Shaping a minibinder against a Uma2 family endonuclease

This site on a Uma2 family endonuclease from Cyanophyceae poses a mixed chemical problem. Its strands present aliphatic and aromatic side chains alongside polar backbone groups, so a binder has to cover a greasy surface while accommodating hydrogen-bonding atoms. Here a 65-residue minibinder meets it with two helices. All structures and outcomes are computed, not measured, with each effect judged by comparing modelled interfaces.

Target sequence: MAGTKYELVEANERGHYPIPALGVELGIWSGRYQNLELPWLRWWDSKGNLLTTSEERLETTELLLAQESQKAERERQRAEKLAEKLRAMGIDPEE

Starting binder: SIRSFLRRLYRRLQRIIRRIIYIIISAIEDDSDDDDDDEDLRRLAEALQDIANSMLRRAALAALQ

In silico complex, binder last:
Amino acid sequence: MAGTKYELVEANERGHYPIPALGVELGIWSGRYQNLELPWLRWWDSKGNLLTTSEERLETTELLLAQESQKAERERQRAEKLAEKLRAMGIDPEE
Amino acid sequence: SIRSFLRRLYRRLQRIIRRIIYIIISAIEDDSDDDDDDEDLRRLAEALQDIANSMLRRAALAALQ
């Protein structure tokens, strides 16, 4: 049994280094992040589930905002096409 | 080689992990009665993760030129 003054830095059976006071574990995650396939440093919850990074949360928020902007633009364009069609038929919805 | 590069990154990450754990445990032990400690410690943990991965990314990009 290896005893050191850093016994809390020993990996558990998941290969992660727990910090019970925070309810998290620190570990290495191999995958694609920021367009690079590397072993990265990631936080895990105390049950061994991978936690999202701040950058992943920001990316998700930016994607959702872009999708809503595209949806709004499509609805505006649809409304303008209808108005143009009505004008061509001699109907002016704006007056 | 690619295997050799990845092995060196893995060893570097393990050293960084021990350093990060030590920093966070030291911060916990220095606290006494601050009621915002958990949020500050989580911010520190996220900052340390971001710093470590940024250093790792820079090292990988330098190897690619």

Target residues are always labelled as such, and all others belong to the binder. Each step is compared with the baseline, the best design so far.

Step 1. Is L56M harmful or helpful? Prediction: harmful, apparently. L56, in the second helix, rests against target W40, whereas methionine only grazes target L38, P39 and W40. The flexible chain may fill this spot less snugly than branched leucine. The starting design remains the baseline.

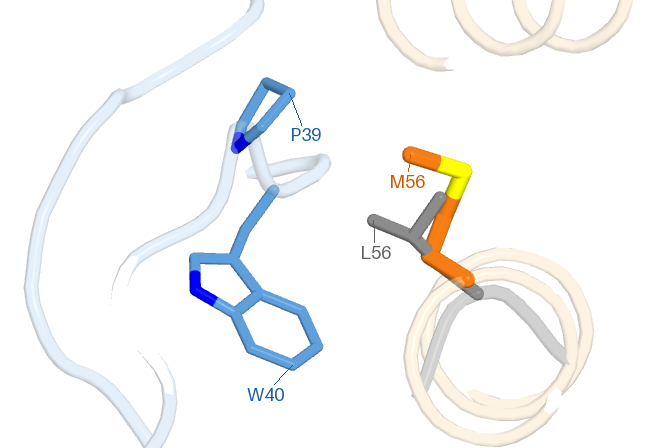
L56M beside target P39 and W40, with the old side chain gray, the new one orange and target residues blue. Here and below, any dashes link polar atoms that lie close in one sampled model; the description keeps to bonds found in a majority of the models.

Step 2. Any binding penalty from A45G? Prediction: none, and no bonus either. Glycine gives up this second-helix alanine's packing against target W43 but keeps the backbone hydrogen bond to it, suggesting that the methyl group matters little. A45 stays.

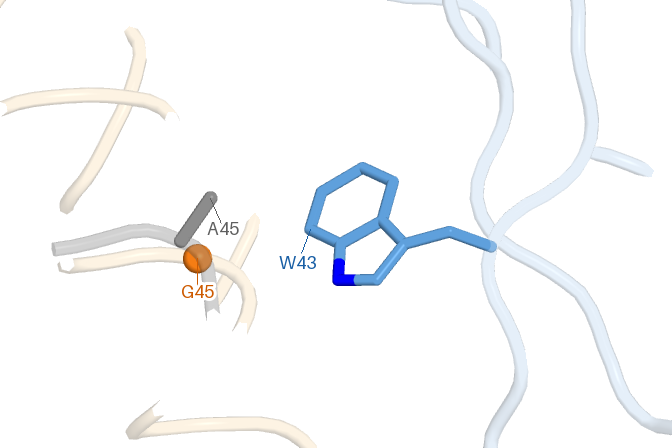
A45G beside target W43.

Step 3. Gain, loss or no change from L61M? Prediction: loss. Near the end of the second helix, both side chains touch target L36. Elsewhere, L56 loses its packing against target W40, and E46 its hydrogen bond to target S54, so the cost may be indirect.

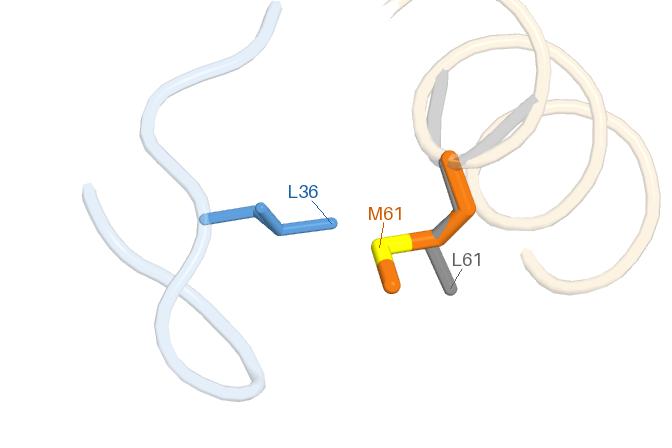
L61M beside target L36.

Step 4. Is I17V harmful or helpful? Prediction: harmful, it seems. In the first helix, I17 lies against target Y17, L26, I28 and L41. Valine lets go of target I28, the binder shifts, and I24 and A45 lose interactions with target W43. That rearrangement may matter more than the missing carbon.

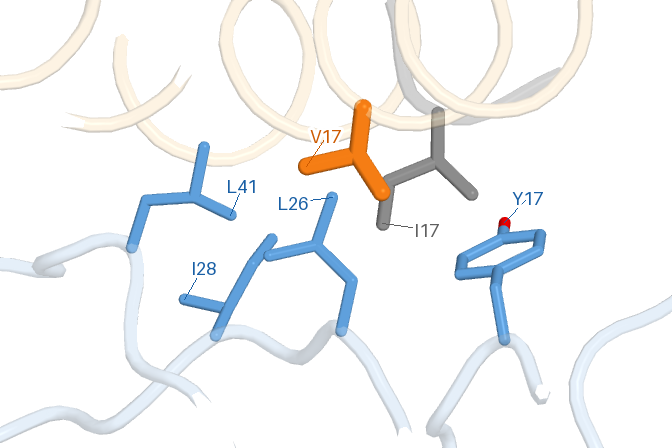
I17V among target Y17, L26, I28 and L41.

Step 5. Any binding penalty from I16V? Prediction: yes, a penalty. I16, in the first helix, just brushes target L41, and the shorter valine makes no lasting contact. So faint a contact hardly explains the result.

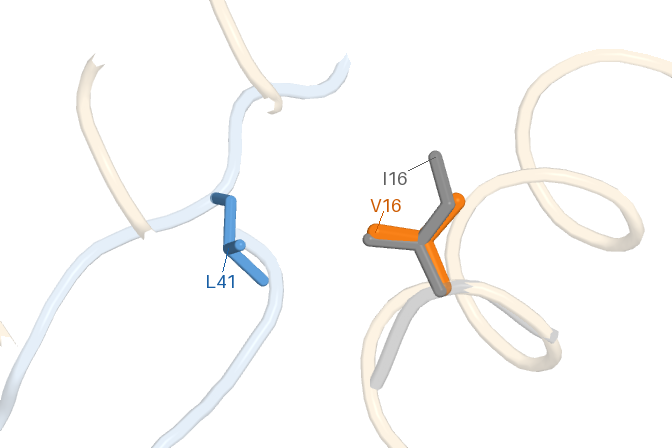
I16V near target L41.

Step 6. Gain, loss or no change from I25L/N53H/R57Y? Prediction: a large loss. The variant cannot be placed reliably on the target. In the baseline, first-helix I25 has no steady contact, while second-helix N53 and R57 hydrogen-bond to the backbone of target L41 and Q34, respectively. Rings may disrupt those bonds, but no single mutation can be blamed.

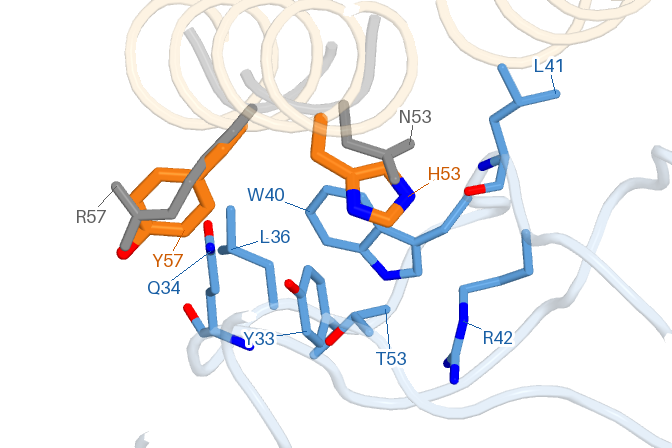
R57Y and N53H laid onto the baseline pose, near target Q34, L36, W40 and L41.

Step 7. Is R18L/R57F/L64F harmful or helpful? Prediction: very harmful, apparently. No dependable pose emerges. Beforehand, first-helix R18 skims target V9, and L64, at the second helix's tip, has no steady partner. Phenylalanine cannot reproduce R57's hydrogen bonds to target Q34, one possible cause among three changes.

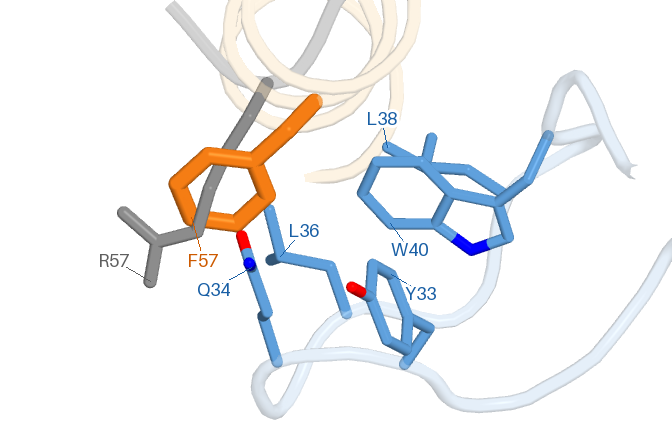
R57F laid onto the baseline pose, near target Q34, L36 and W40.

Step 8. Any binding penalty from R57K? Prediction: yes, there is one. Lysine keeps the charge, the packing against target Q34, L36 and W40, and a hydrogen bond to target Q34, but loses the bond to that residue's backbone. Arginine's broader, forked head probably serves both better.

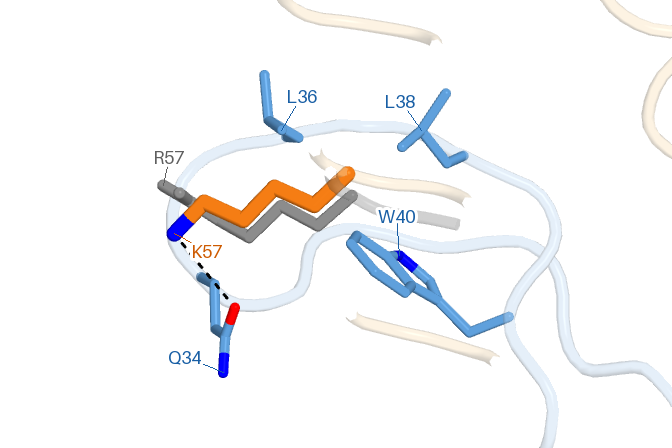
R57K among target Q34, L36, L38 and W40.

Step 9. Gain, loss or no change from L61K? Prediction: a large loss. Lysine still reaches target L36, as leucine does. The likely trouble is a charged group, which prefers water, beside a hydrophobic partner.

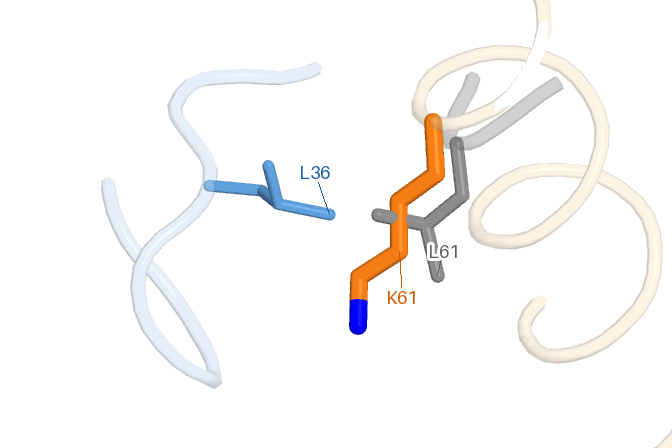
L61K beside target L36.

Step 10. Is R18W/I21W/L61W harmful or helpful? Prediction: very harmful, it appears. The variant's placement is uncertain. In the baseline, first-helix I21 nestles among target V9, Y17, I19 and L26, while R18 skims target V9 and L61 meets target L36. Three tryptophans together may be too bulky.

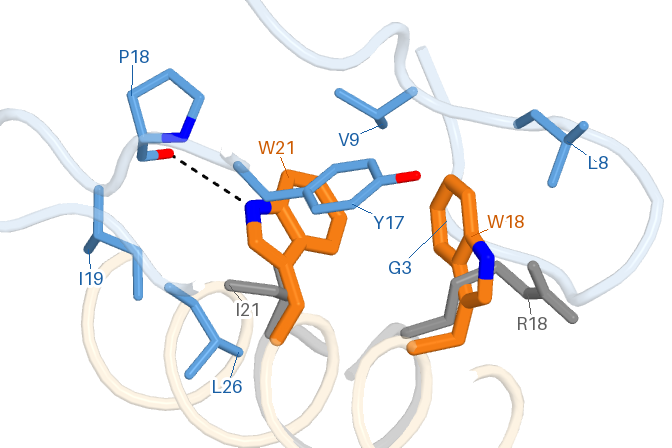
I21W and R18W near target V9, Y17, I19 and L26.

Step 11. Any binding penalty from L13W/Q49Y/L56Y? Prediction: yes, a heavy one. Again the pose is unreliable. First-helix L13 normally sits against target I28, P39 and W40, second-helix Q49 hydrogen-bonds to the backbone of target W43, and L56 touches target W40. Large rings may crowd this already occupied surface.

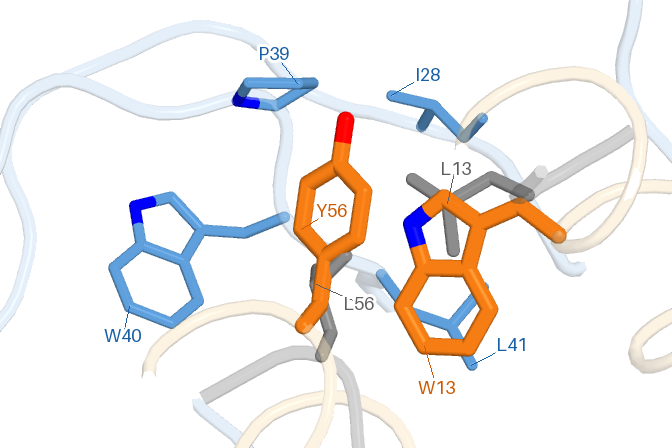
L13W and L56Y near target I28, P39, W40 and L41.

Step 12. Gain, loss or no change from I17A? Prediction: gain. Alanine keeps contact with target Y17, L26 and L41 and releases target I28, just as valine does, so those contacts cannot explain the opposite outcomes. Here, though, I16 settles against target L41, and R18 against target Y6 and V9. A very small side chain may let the helix seat better. I17A joins the baseline.

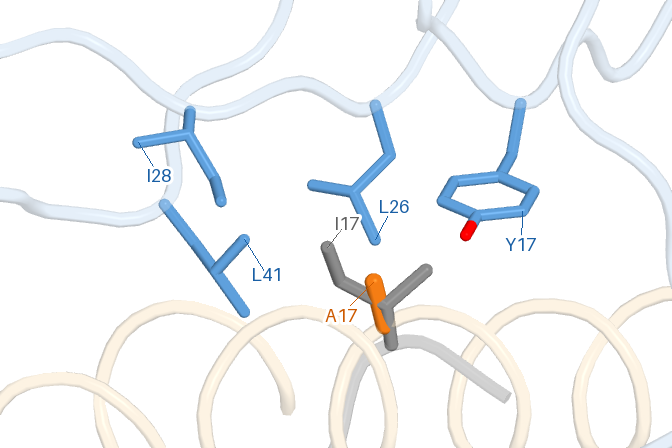
I17A among target Y17, L26, I28 and L41.

Step 13. Is D38K/E46N/Q49V harmful or helpful? Prediction: helpful, apparently. All three lie in the second helix. Position 38 remains at the fringe, near target L22. N46 trades glutamate's salt bridge with target R57 for a hydrogen bond to target W43. V49 drops glutamine's hydrogen bond to that tryptophan but still presses against target L41 and W43. Nonpolar valine may suit this patch while asparagine takes over the polar role, although their effects are not separated. All three join the baseline.

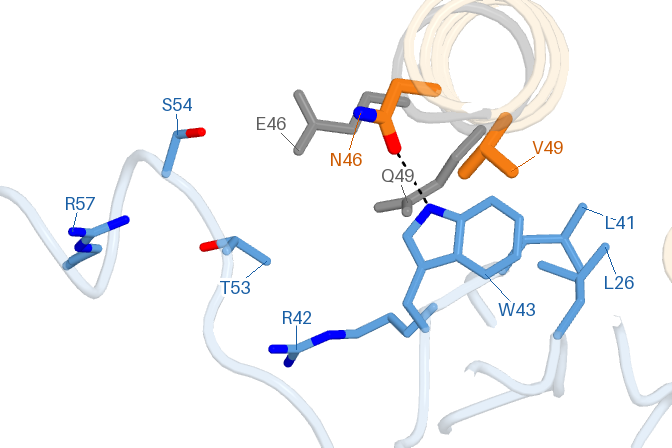
Q49V and E46N near target L41, W43, S54 and R57.

Step 14. Any binding penalty from A17Y? Prediction: yes, a severe one. Alanine touches target Y17 and L41, whereas tyrosine meets target I28 and L41 and hydrogen-bonds to the backbone of target P39. The binder shifts, and L13 loses its hold on target I28, P39 and W40. The ring seems to displace a well-packed neighbour.

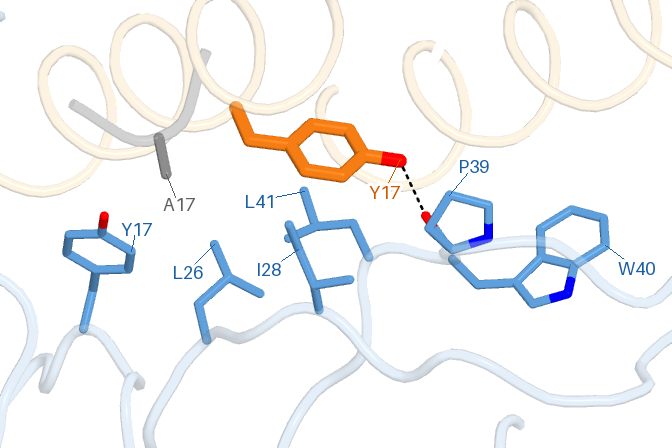
A17Y among target Y17, I28, P39, W40 and L41.

Step 15. Gain, loss or no change from L6R? Prediction: essentially no change. Early in the first helix, leucine lightly brushes target E37, L38 and P39. Arginine lies against target E37 and hydrogen-bonds to its backbone, but competition from water may cancel the benefit. L6 stays.

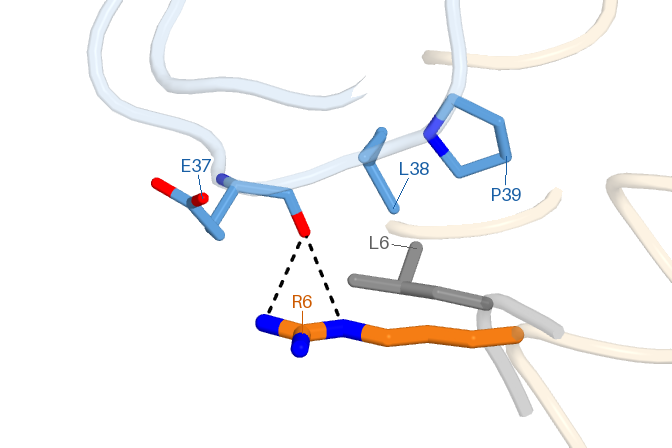
L6R beside target E37, L38 and P39.

Step 16. Is L56I harmful or helpful? Prediction: neither, apparently. In this baseline, leucine rests on target P39. Its isomer only grazes target L38 and P39, while Q14 picks up a possibly compensating contact with target I28. L56 stays.

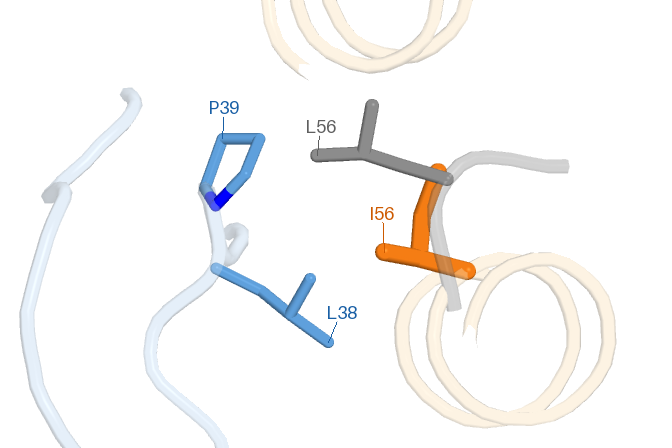
L56I beside target L38 and P39.

The best design carries I17A/D38K/E46N/Q49V. It is predicted to be far better than the start, and its interface is modelled with confidence.

Final binder: SIRSFLRRLYRRLQRIARRIIYIIISAIEDDSDDDDDKEDLRRLANALVDIANSMLRRAALAALQ

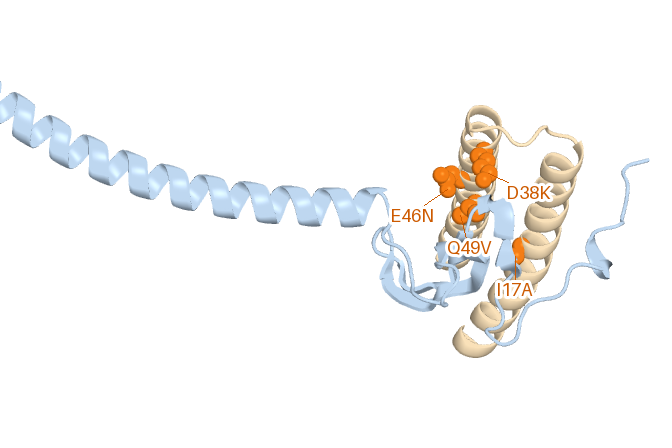
The final complex, with the target pale blue, the binder pale orange and the mutated side chains as orange spheres.

For this target, the predictions favor a mostly aliphatic face with a few well-placed polar groups. On the first helix, L13 covers target I28, P39, W40 and L41, and I21 covers target V9, Y17, I19 and L26. Between them, position 17 does best with alanine, though size is no simple guide, since valine fares worse than isoleucine. Position 16 prefers isoleucine to valine.

On the second helix, the predictions favor nonpolar V49 and hydrogen-bonding N46 at target W43, tested only together and with K38. N53 bonds to the backbone of target L41. Around target L36, arginine beats lysine at position 57, and leucine is the best residue tried at 61. The changes to avoid are methionine at 56 or 61, lysine at 61, tyrosine at 17, and several large aromatic side chains introduced at once.